# Editing a minibinder against acyl-CoA thioesterase

The target is an acyl-CoA thioesterase from Bacteroidales.

Target sequence: MVMQEKVNNKNNKNRIVVNTPFLCTTPVQIRYTDYDMQGHINNSIYFNFFDTAKMDYFKKVRGNNMHWEDVTVVIANMNIDFYSPTRYFENVAVETQTIRLGDKSLTLVHRLVNTDDHQVKCVCSTVMVYLDPKTQQPATIPQYWRQAIRDYEGHDL

Starting binder: LSEKDIKSRMPKEEFFRKIKRIINSALRAGDSDVQASLHSKNGFFLLTIRSDKGQTAVLARIKGDNVYIFQSAENDEEKLEEIIRLYEAQ

Predicted structure:
Amino acid sequence: MVMQEKVNNKNNKNRIVVNTPFLCTTPVQIRYTDYDMQGHINNSIYFNFFDTAKMDYFKKVRGNNMHWEDVTVVIANMNIDFYSPTRYFENVAVETQTIRLGDKSLTLVHRLVNTDDHQVKCVCSTVMVYLDPKTQQPATIPQYWRQAIRDYEGHDL
Amino acid sequence: LSEKDIKSRMPKEEFFRKIKRIINSALRAGDSDVQASLHSKNGFFLLTIRSDKGQTAVLARIKGDNVYIFQSAENDEEKLEEIIRLYEAQ
Repeated sequence: MVMQEKVNNKNNKNRIVVNTPFLCTTPVQIRYTDYDMQGHINNSIYFNFFDTAKMDYFKKVRGNNMHWEDVTVVIANMNIDFYSPTRYFENVAVETQTIRLGDKSLTLVHRLVNTDDHQVKCVCSTVMVYLDPKTQQPATIPQYWRQAIRDYEGHDL
Repeated sequence: LSEKDIKSRMPKEEFFRKIKRIINSALRAGDSDVQASLHSKNGFFLLTIRSDKGQTAVLARIKGDNVYIFQSAENDEEKLEEIIRLYEAQ
């Protein structure tokens, strides 16, 4: 068991693969300044794109029942597969879905795509941990969130 | 890990600009296998970048406008494993 991580790490072709359709698309804008890289970045080189997409996704998942004070998650890890650089004038969007729904954590996948030719520029997998708003400690994902995500995605979670 | 274990410090902007340069250099060379991963816990983060050109790992903490680097390695598998173990121990 202990050495399996080394074997997987030696295989640099262990890519993020998503076989279910994306139902959430969030237009984003490429800017020369790299957004807010000034140290308010917790976890991501592309944090502004994916952070915007994440919030758009949760809003769409909850619809009229969305209350931002109920979104208490932290990122535990991110993995990003880069395929090609994105140029300044490209029209891009982020596609988002949930691919795993655990007890206290969930995994989102984002794809940054060129909307003119549908080329995928990068794919990001984000594991997030739900925090109890009162204690700020990891806690079981509330059933109303779990059910909303399942209903939105329409695939087995 | 504590303040006495800090090996270097740099502004956050400079740190992420260097990370971006590593990734973009690999992509410009036509490497289609560029991957980054970020893990965080207890105020520490472990950033790794893998490509056909090699591997980079950084174990650090962000405080204010600075990144405080405890360990880093480039293309040194033994040091990379040591850094991962050190992160896991935090």

Every structure and binding effect described here is a computed prediction, not a measurement.

## The first helix and the pairing strand

Step 1 is I23M + L38Q. With the starting binder as the baseline, the pair sharply lowers predicted affinity. Before the edits, I23 on the binder's first helix rests against target F82, while binder L38 makes a backbone hydrogen bond with target M78, part of a strand-to-strand pairing between the proteins. The variant cannot be placed reliably on the target. A more flexible side chain at 23 or a polar one at 38 could be responsible. The start remains our working design, the one on which the next edits are made.

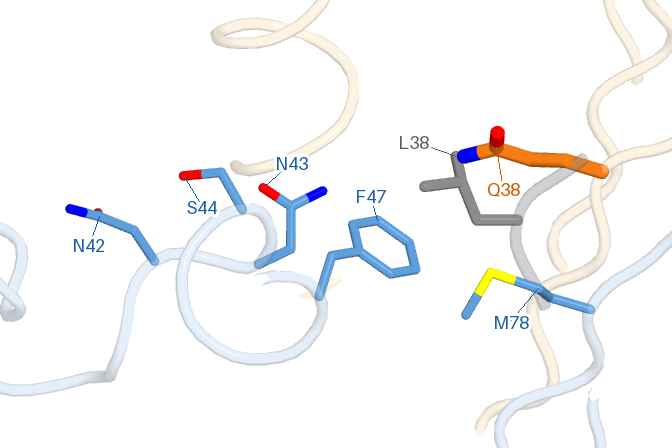
L38Q near target N42, N43, S44, F47 and M78, with the old side chain gray, the new one orange and target residues blue. In every panel, a dashed line is a polar contact in that particular model; the description keeps to bonds found in a majority of the models.

Step 2 makes I23Y + H39T. Computationally, this binder compares very unfavorably with the working design. Both positions touch the target beforehand, I23 at target F82 and H39 at target N77, and no dependable pose emerges afterward. Tyrosine may be too bulky for the space beside F82, though the threonine could share the blame.

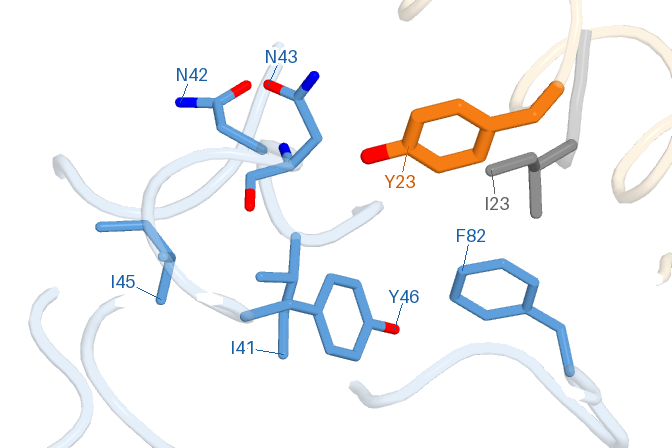
I23Y among target I41, N42, N43, I45, Y46 and F82.

Step 3 is E81R, on the binder's second helix, and the predicted verdict is neutral for binding. Neither side chain holds a steady contact with the target, which may be why reversing the charge matters so little. As the pose shifts, binder S37 gains a hydrogen bond to target N79, and binder D33 loses its salt bridge to target K13. The edit is not kept.

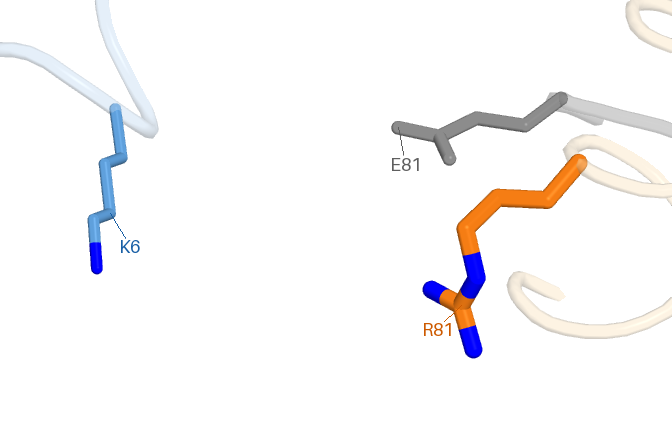
E81R shown with target K6.

Step 4 combines F16L + I23L + S32E. Applied to the working design, the set is predicted to disfavor binding. Binder F16 has no regular partner to lose, but I23 meets target F82, and the backbone of loop residue S32 hydrogen-bonds to target R15. The variant's placement is too uncertain to read. Leucine is as hydrophobic as isoleucine but branches differently, so shape may matter at 23, although the other edits cloud that inference. All three are dropped.

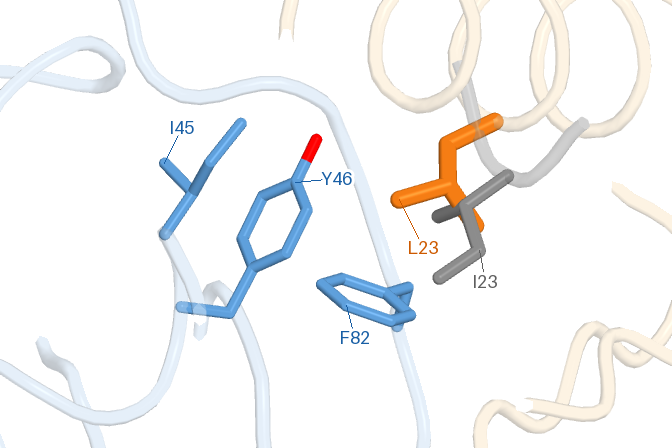
I23L beside target I45, Y46 and F82.

## The strand's ends and the patch around target F82

Step 5 is S40V, at one end of the binder's pairing strand. Here's the takeaway: predicted binding improves. Serine hydrogen-bonds to the backbone of target I75 and pairs, backbone to backbone, with target A76. Valine gives up the first bond and keeps the second. In the shifted pose, binder S37 hydrogen-bonds to target N79 and binder L38 settles against target M78. Valine's branched side chain suits a strand, so it may steady the pairing. S40V joins the working design.

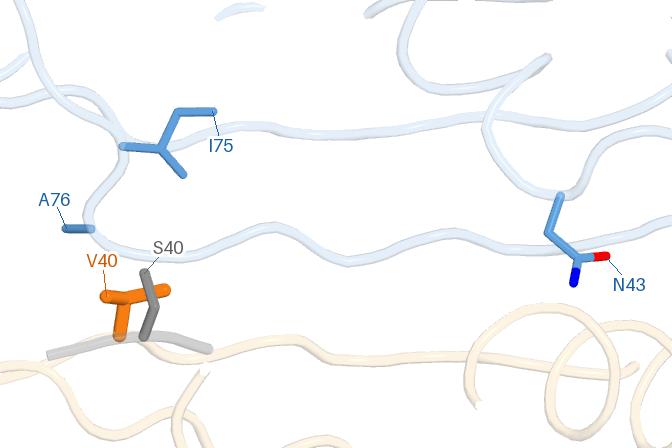
S40V next to target N43, I75 and A76.

Step 6 brings R17M + I23W + E77D. Where these edits are made, modelled affinity falls steeply. In the working design, R17 has no consistent target contact and E77 only grazes target K10, whereas I23 sits against target F82. The variant has no trustworthy pose. The large tryptophan is the natural suspect, though it is not tested alone, and the working design stands.

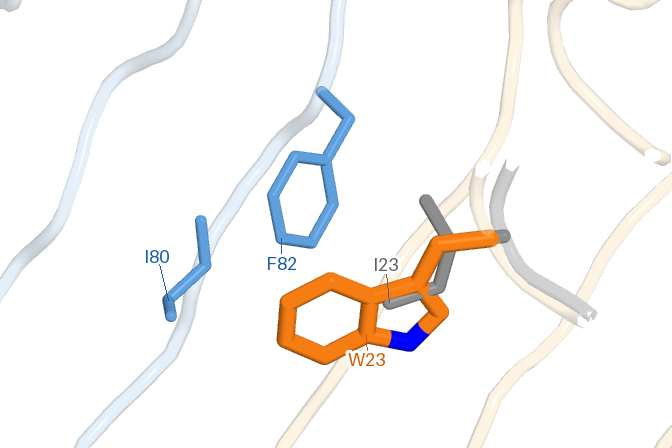
I23W laid onto the earlier design's pose, with target I80 and F82.

Step 7 is V34P, at the other end of the pairing strand. Against the working design as baseline, it lowers predicted affinity. Like valine, proline touches target F82 and shares a backbone hydrogen bond with it. The shifted pose even brings binder F16 against target F47 and binder K20 against target D36, so the contacts do not explain the loss. Proline lacks a backbone NH and generally fits strands poorly, which may be the cost. V34 stays.

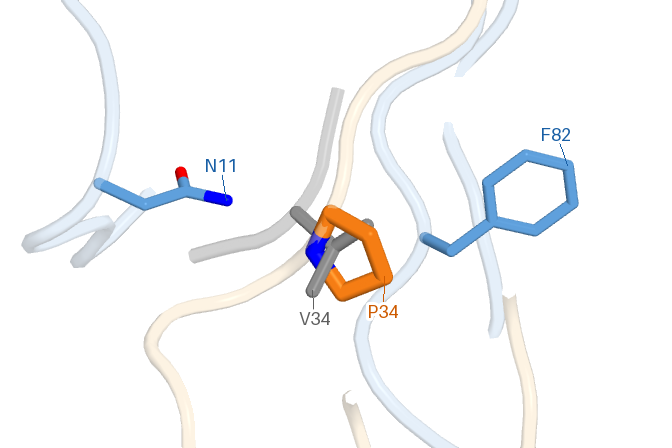
V34P with target N11 and F82.

Step 8 pairs L27H + L38I. In the computation, the binder carrying them binds far less favorably than the working design. On the first helix, L27 lies across target F82, S84 and P85, while binder L38 both pairs with and leans on target M78. No reliable pose shows what replaces these contacts. Polar histidine may be a poor match for the phenylalanine and proline rings, or isoleucine may fit badly beside M78. Both leucines remain.

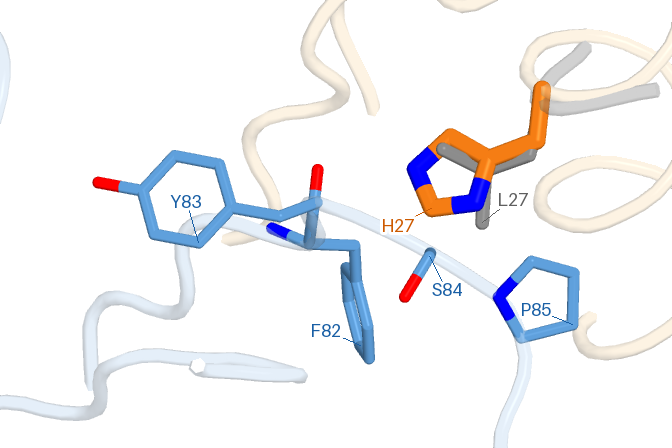
L27H laid onto the earlier design's pose, with target F82, Y83, S84 and P85.

## Side chains along the strand and its loop

Step 9 is R28Q + A36L, and the computed verdict is stabilizing for binding. Binder A36 offers only a backbone hydrogen bond to target I80. Leucine keeps that bond and adds side-chain contact with target I80 and F82, plausibly covering hydrophobic surface that alanine cannot reach. On the helix, Q28 brushes target H40, where arginine had no steady partner. The pose shifts, and binder Q35 stops resting on target D81. Leucine looks like the main contributor, but the edits are not separated, and both are carried forward.

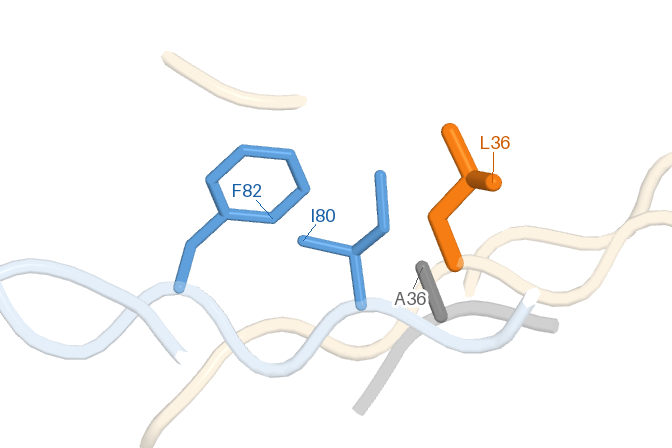
A36L beside target I80 and F82.

Step 10 makes H39L + V40I. Applied to the working design, the pair is binding-neutral in the prediction. Leucine takes over histidine's contact with target N77. Isoleucine preserves the backbone bond to target A76 and also reaches target I75, while binder D33 loses touch with target Y83. This end of the strand seems to accept modest hydrophobic changes without rewarding them. Neither edit is kept.

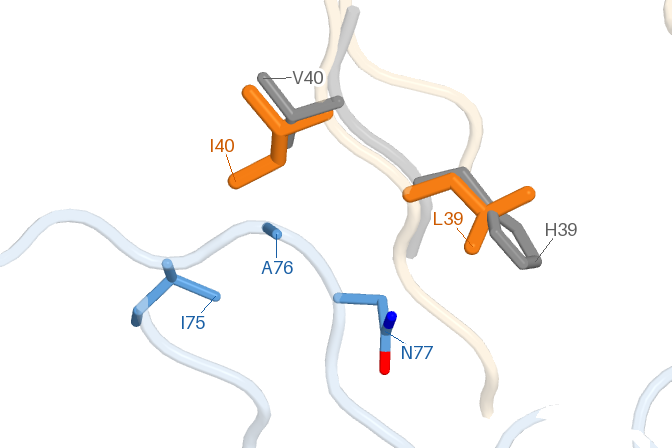
H39L + V40I along target I75, A76 and N77.

Step 11 is F16S + Q35W + V40W. The takeaway: predicted binding deteriorates badly. Serine loses the light touch of binder F16 on target S44 and F47. At 35, contact with target K13 and a hydrogen bond to target D81 give way to tryptophan lying against target N14 and N79. Binder W40 reaches target I75 but loses the backbone bond to target A76, and the moved pose puts binder L38 against target F47. The bulky rings may disturb the strand pairing, though no single edit can be blamed. The set is discarded.

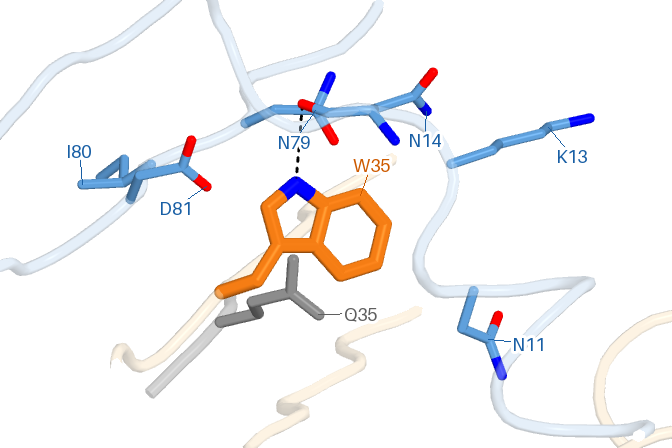
Q35W among target N11, K13, N14, N79, I80 and D81.

Step 12 tries N24Q + D33F. With these edits made, expected affinity is preserved. On the helix, Q24 turns a faint contact with target D36 into a hydrogen bond. In the loop, F33 still touches target Y83, but leaves target K13 and replaces the salt bridge to target R15 with simple packing. As the pose shifts, binder L38 gains a backbone hydrogen bond to target N77, and binder H39 and L46 meet target V7. Gains and losses may cancel, and the working design is unchanged.

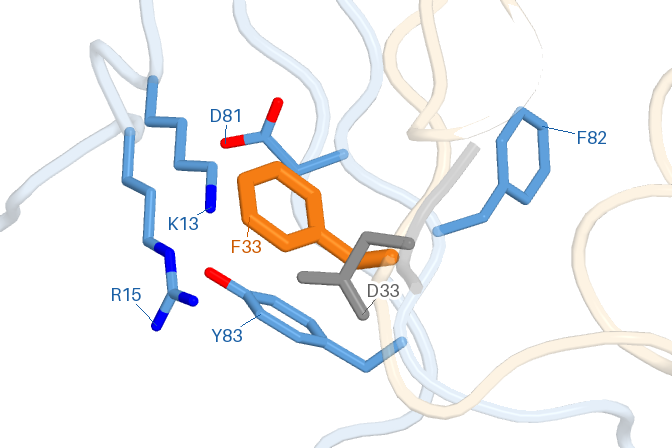
D33F near target K13, R15, D81, F82 and Y83.

## The periphery and the helix face

Step 13 is Q55L, on the binder's fourth strand. With the working design as the baseline, it raises predicted affinity. Neither glutamine nor leucine makes lasting contact with the target. The pose shifts and binder Q35 gains a hydrogen bond to the backbone of target N12, but the contacts offer no direct explanation for the effect of position 55. L55 enters the working design.

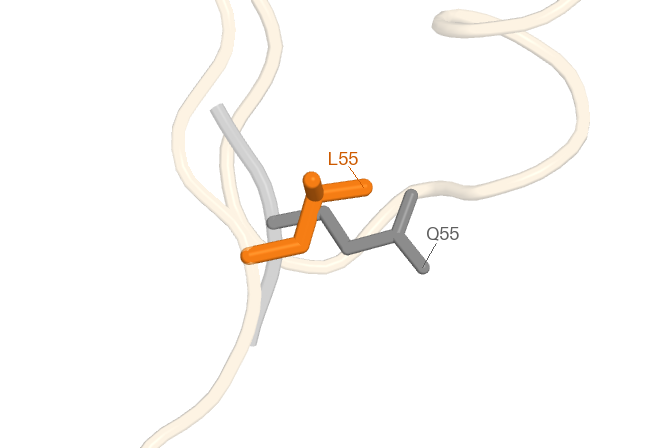
Q55L, with no target residue close enough to be drawn.

Step 14 is R17K, on the first helix. Computationally, this binder binds comparably to the working design. The pose moves, but neither side chain engages the target consistently. Keeping a positive charge at a loosely involved position plausibly changes little, and R17 is retained.

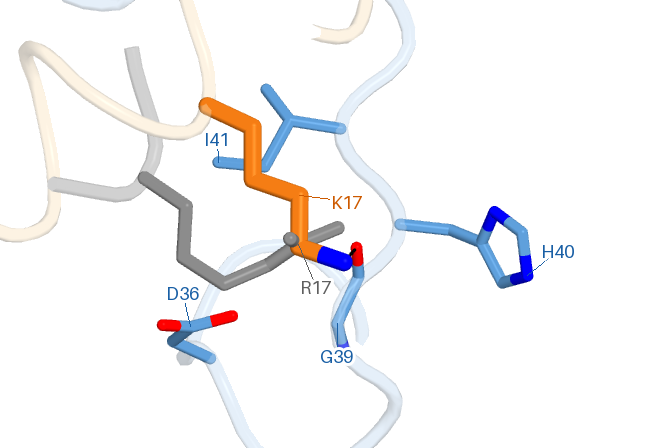
R17K with target D36, G39, H40 and I41.

Step 15 combines K20G + Q35K + L55Q, the third edit restoring the original glutamine. The predicted verdict is stabilizing for binding. Binder K20 only skims target D36, whereas G20 makes a backbone hydrogen bond to target N43, perhaps because removing the side chain lets the helix approach. Binder Q35 had touched target R15 and bonded to the backbone of target N12; lysine instead forms a salt bridge with the negatively charged target D81. Position 55 still has no steady partner.

In the new pose, binder F16 rests on target F47, while binder L36 loses contact with target F82. The credit cannot be divided among the edits, and all three go into the working design.

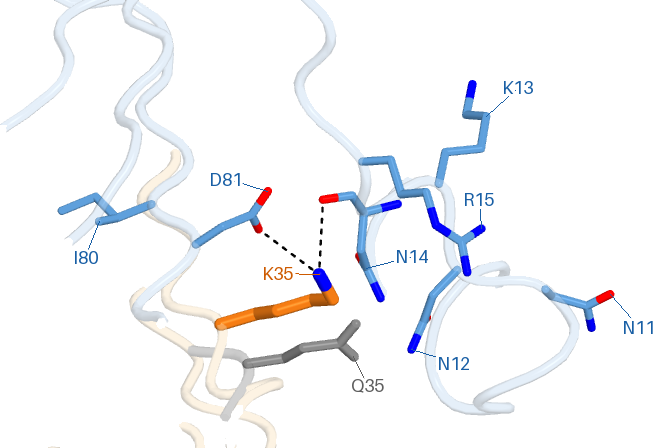
Q35K among target N11, N12, K13, N14, R15, I80 and D81.

## The target's N-terminus and the middle of the strand

Step 16 is E88Y, on the second helix. Applied to the working design, it is predicted to be binding-neutral. Glutamate makes only glancing contact with target M1, V2, M3 and Q4, and tyrosine finds no stable partner. Those light contacts appear to contribute little. The edit is left behind.

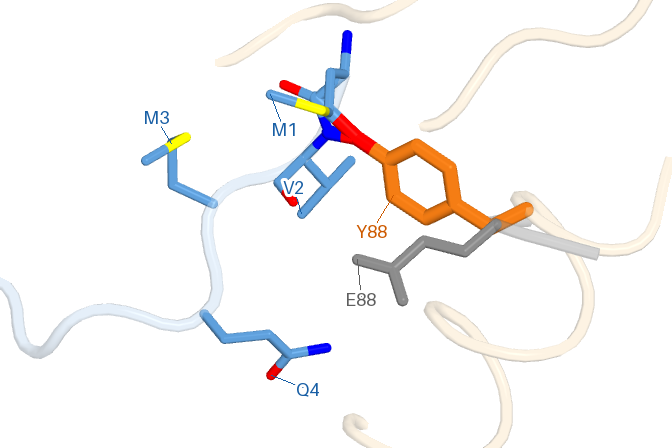
E88Y near target M1, V2, M3 and Q4.

Step 17 makes S37N + R85K. Here the takeaway is that modelled binding holds steady. Asparagine hydrogen-bonds to target N79 just as serine does, suggesting that either small polar residue can fill the role. Position 85, on the second helix, holds no regular contact in either form. Binder L38 gains a backbone hydrogen bond to target N77, and binder H39 switches from resting on N77 to hydrogen-bonding with it. Neither edit is adopted.

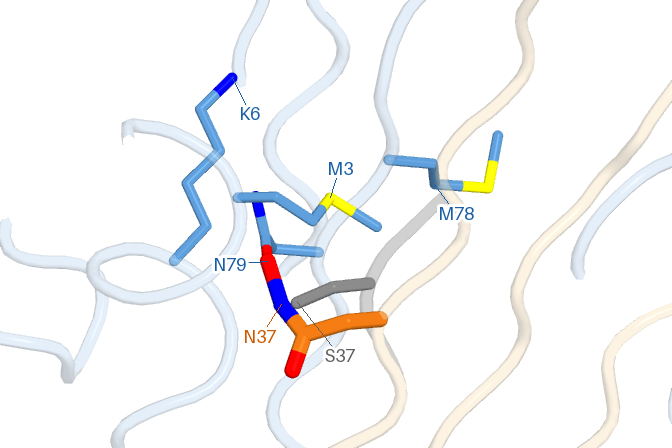
S37N with target M3, K6, M78 and N79.

Step 18 is L38R. Where this edit is made, predicted affinity slips. Arginine keeps leucine's backbone bond with target M78 and adds contact with target F47, so lost contacts do not account for the result. A likely cost is placing a charge beside the hydrophobic M78 and F47, where water may have less access to it. L38 stays.

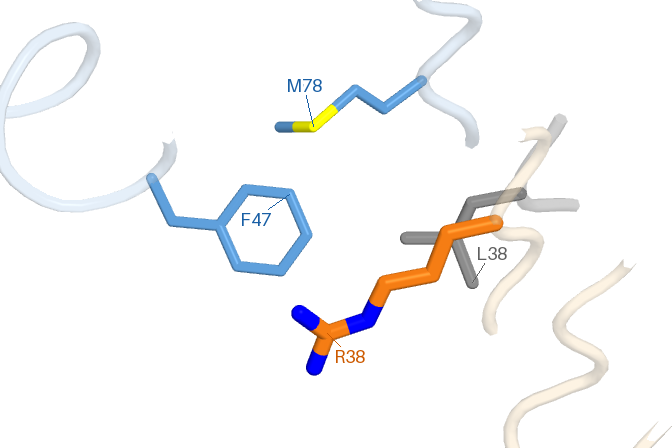
L38R beside target F47 and M78.

## The whole interface

The best design overall is the working design from step 15. It carries K20G + R28Q + Q35K + A36L + S40V and is predicted to bind far better than the start.

Final binder: LSEKDIKSRMPKEEFFRKIGRIINSALQAGDSDVKLSLHVKNGFFLLTIRSDKGQTAVLARIKGDNVYIFQSAENDEEKLEEIIRLYEAQ

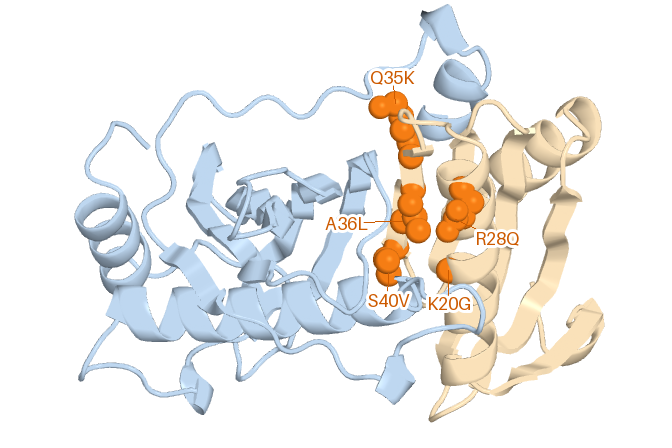
The final complex, with the target pale blue, the binder pale orange and side chains that differ from the start as orange spheres.

The predictions favor a binder strand that pairs with the target's backbone: binder V34, L36, L38 and V40 bond to target F82, I80, M78 and A76, respectively. Moderately sized hydrophobic side chains suit these positions. Between them, the best design has lysine at 35 opposite target D81 and a small hydrogen-bonding residue at 37 opposite target N79, while 39 tolerates histidine or leucine.

On the binder's first helix, the predictions favor keeping aliphatic I23 and L27 against target F82, with aromatic F16 against target F47. Glycine at 20 beside target N43, and polar N24 and Q28 beside target H40, extend that face. All these helix positions were edited only in combination, so their individual roles remain inferences.

The predictions argue against proline at 34 and arginine at 38. With less certainty about which edit is responsible, they also disfavor replacing I23 or L27, putting glutamine or isoleucine at 38, and loading the pairing strand with tryptophans at 35 and 40.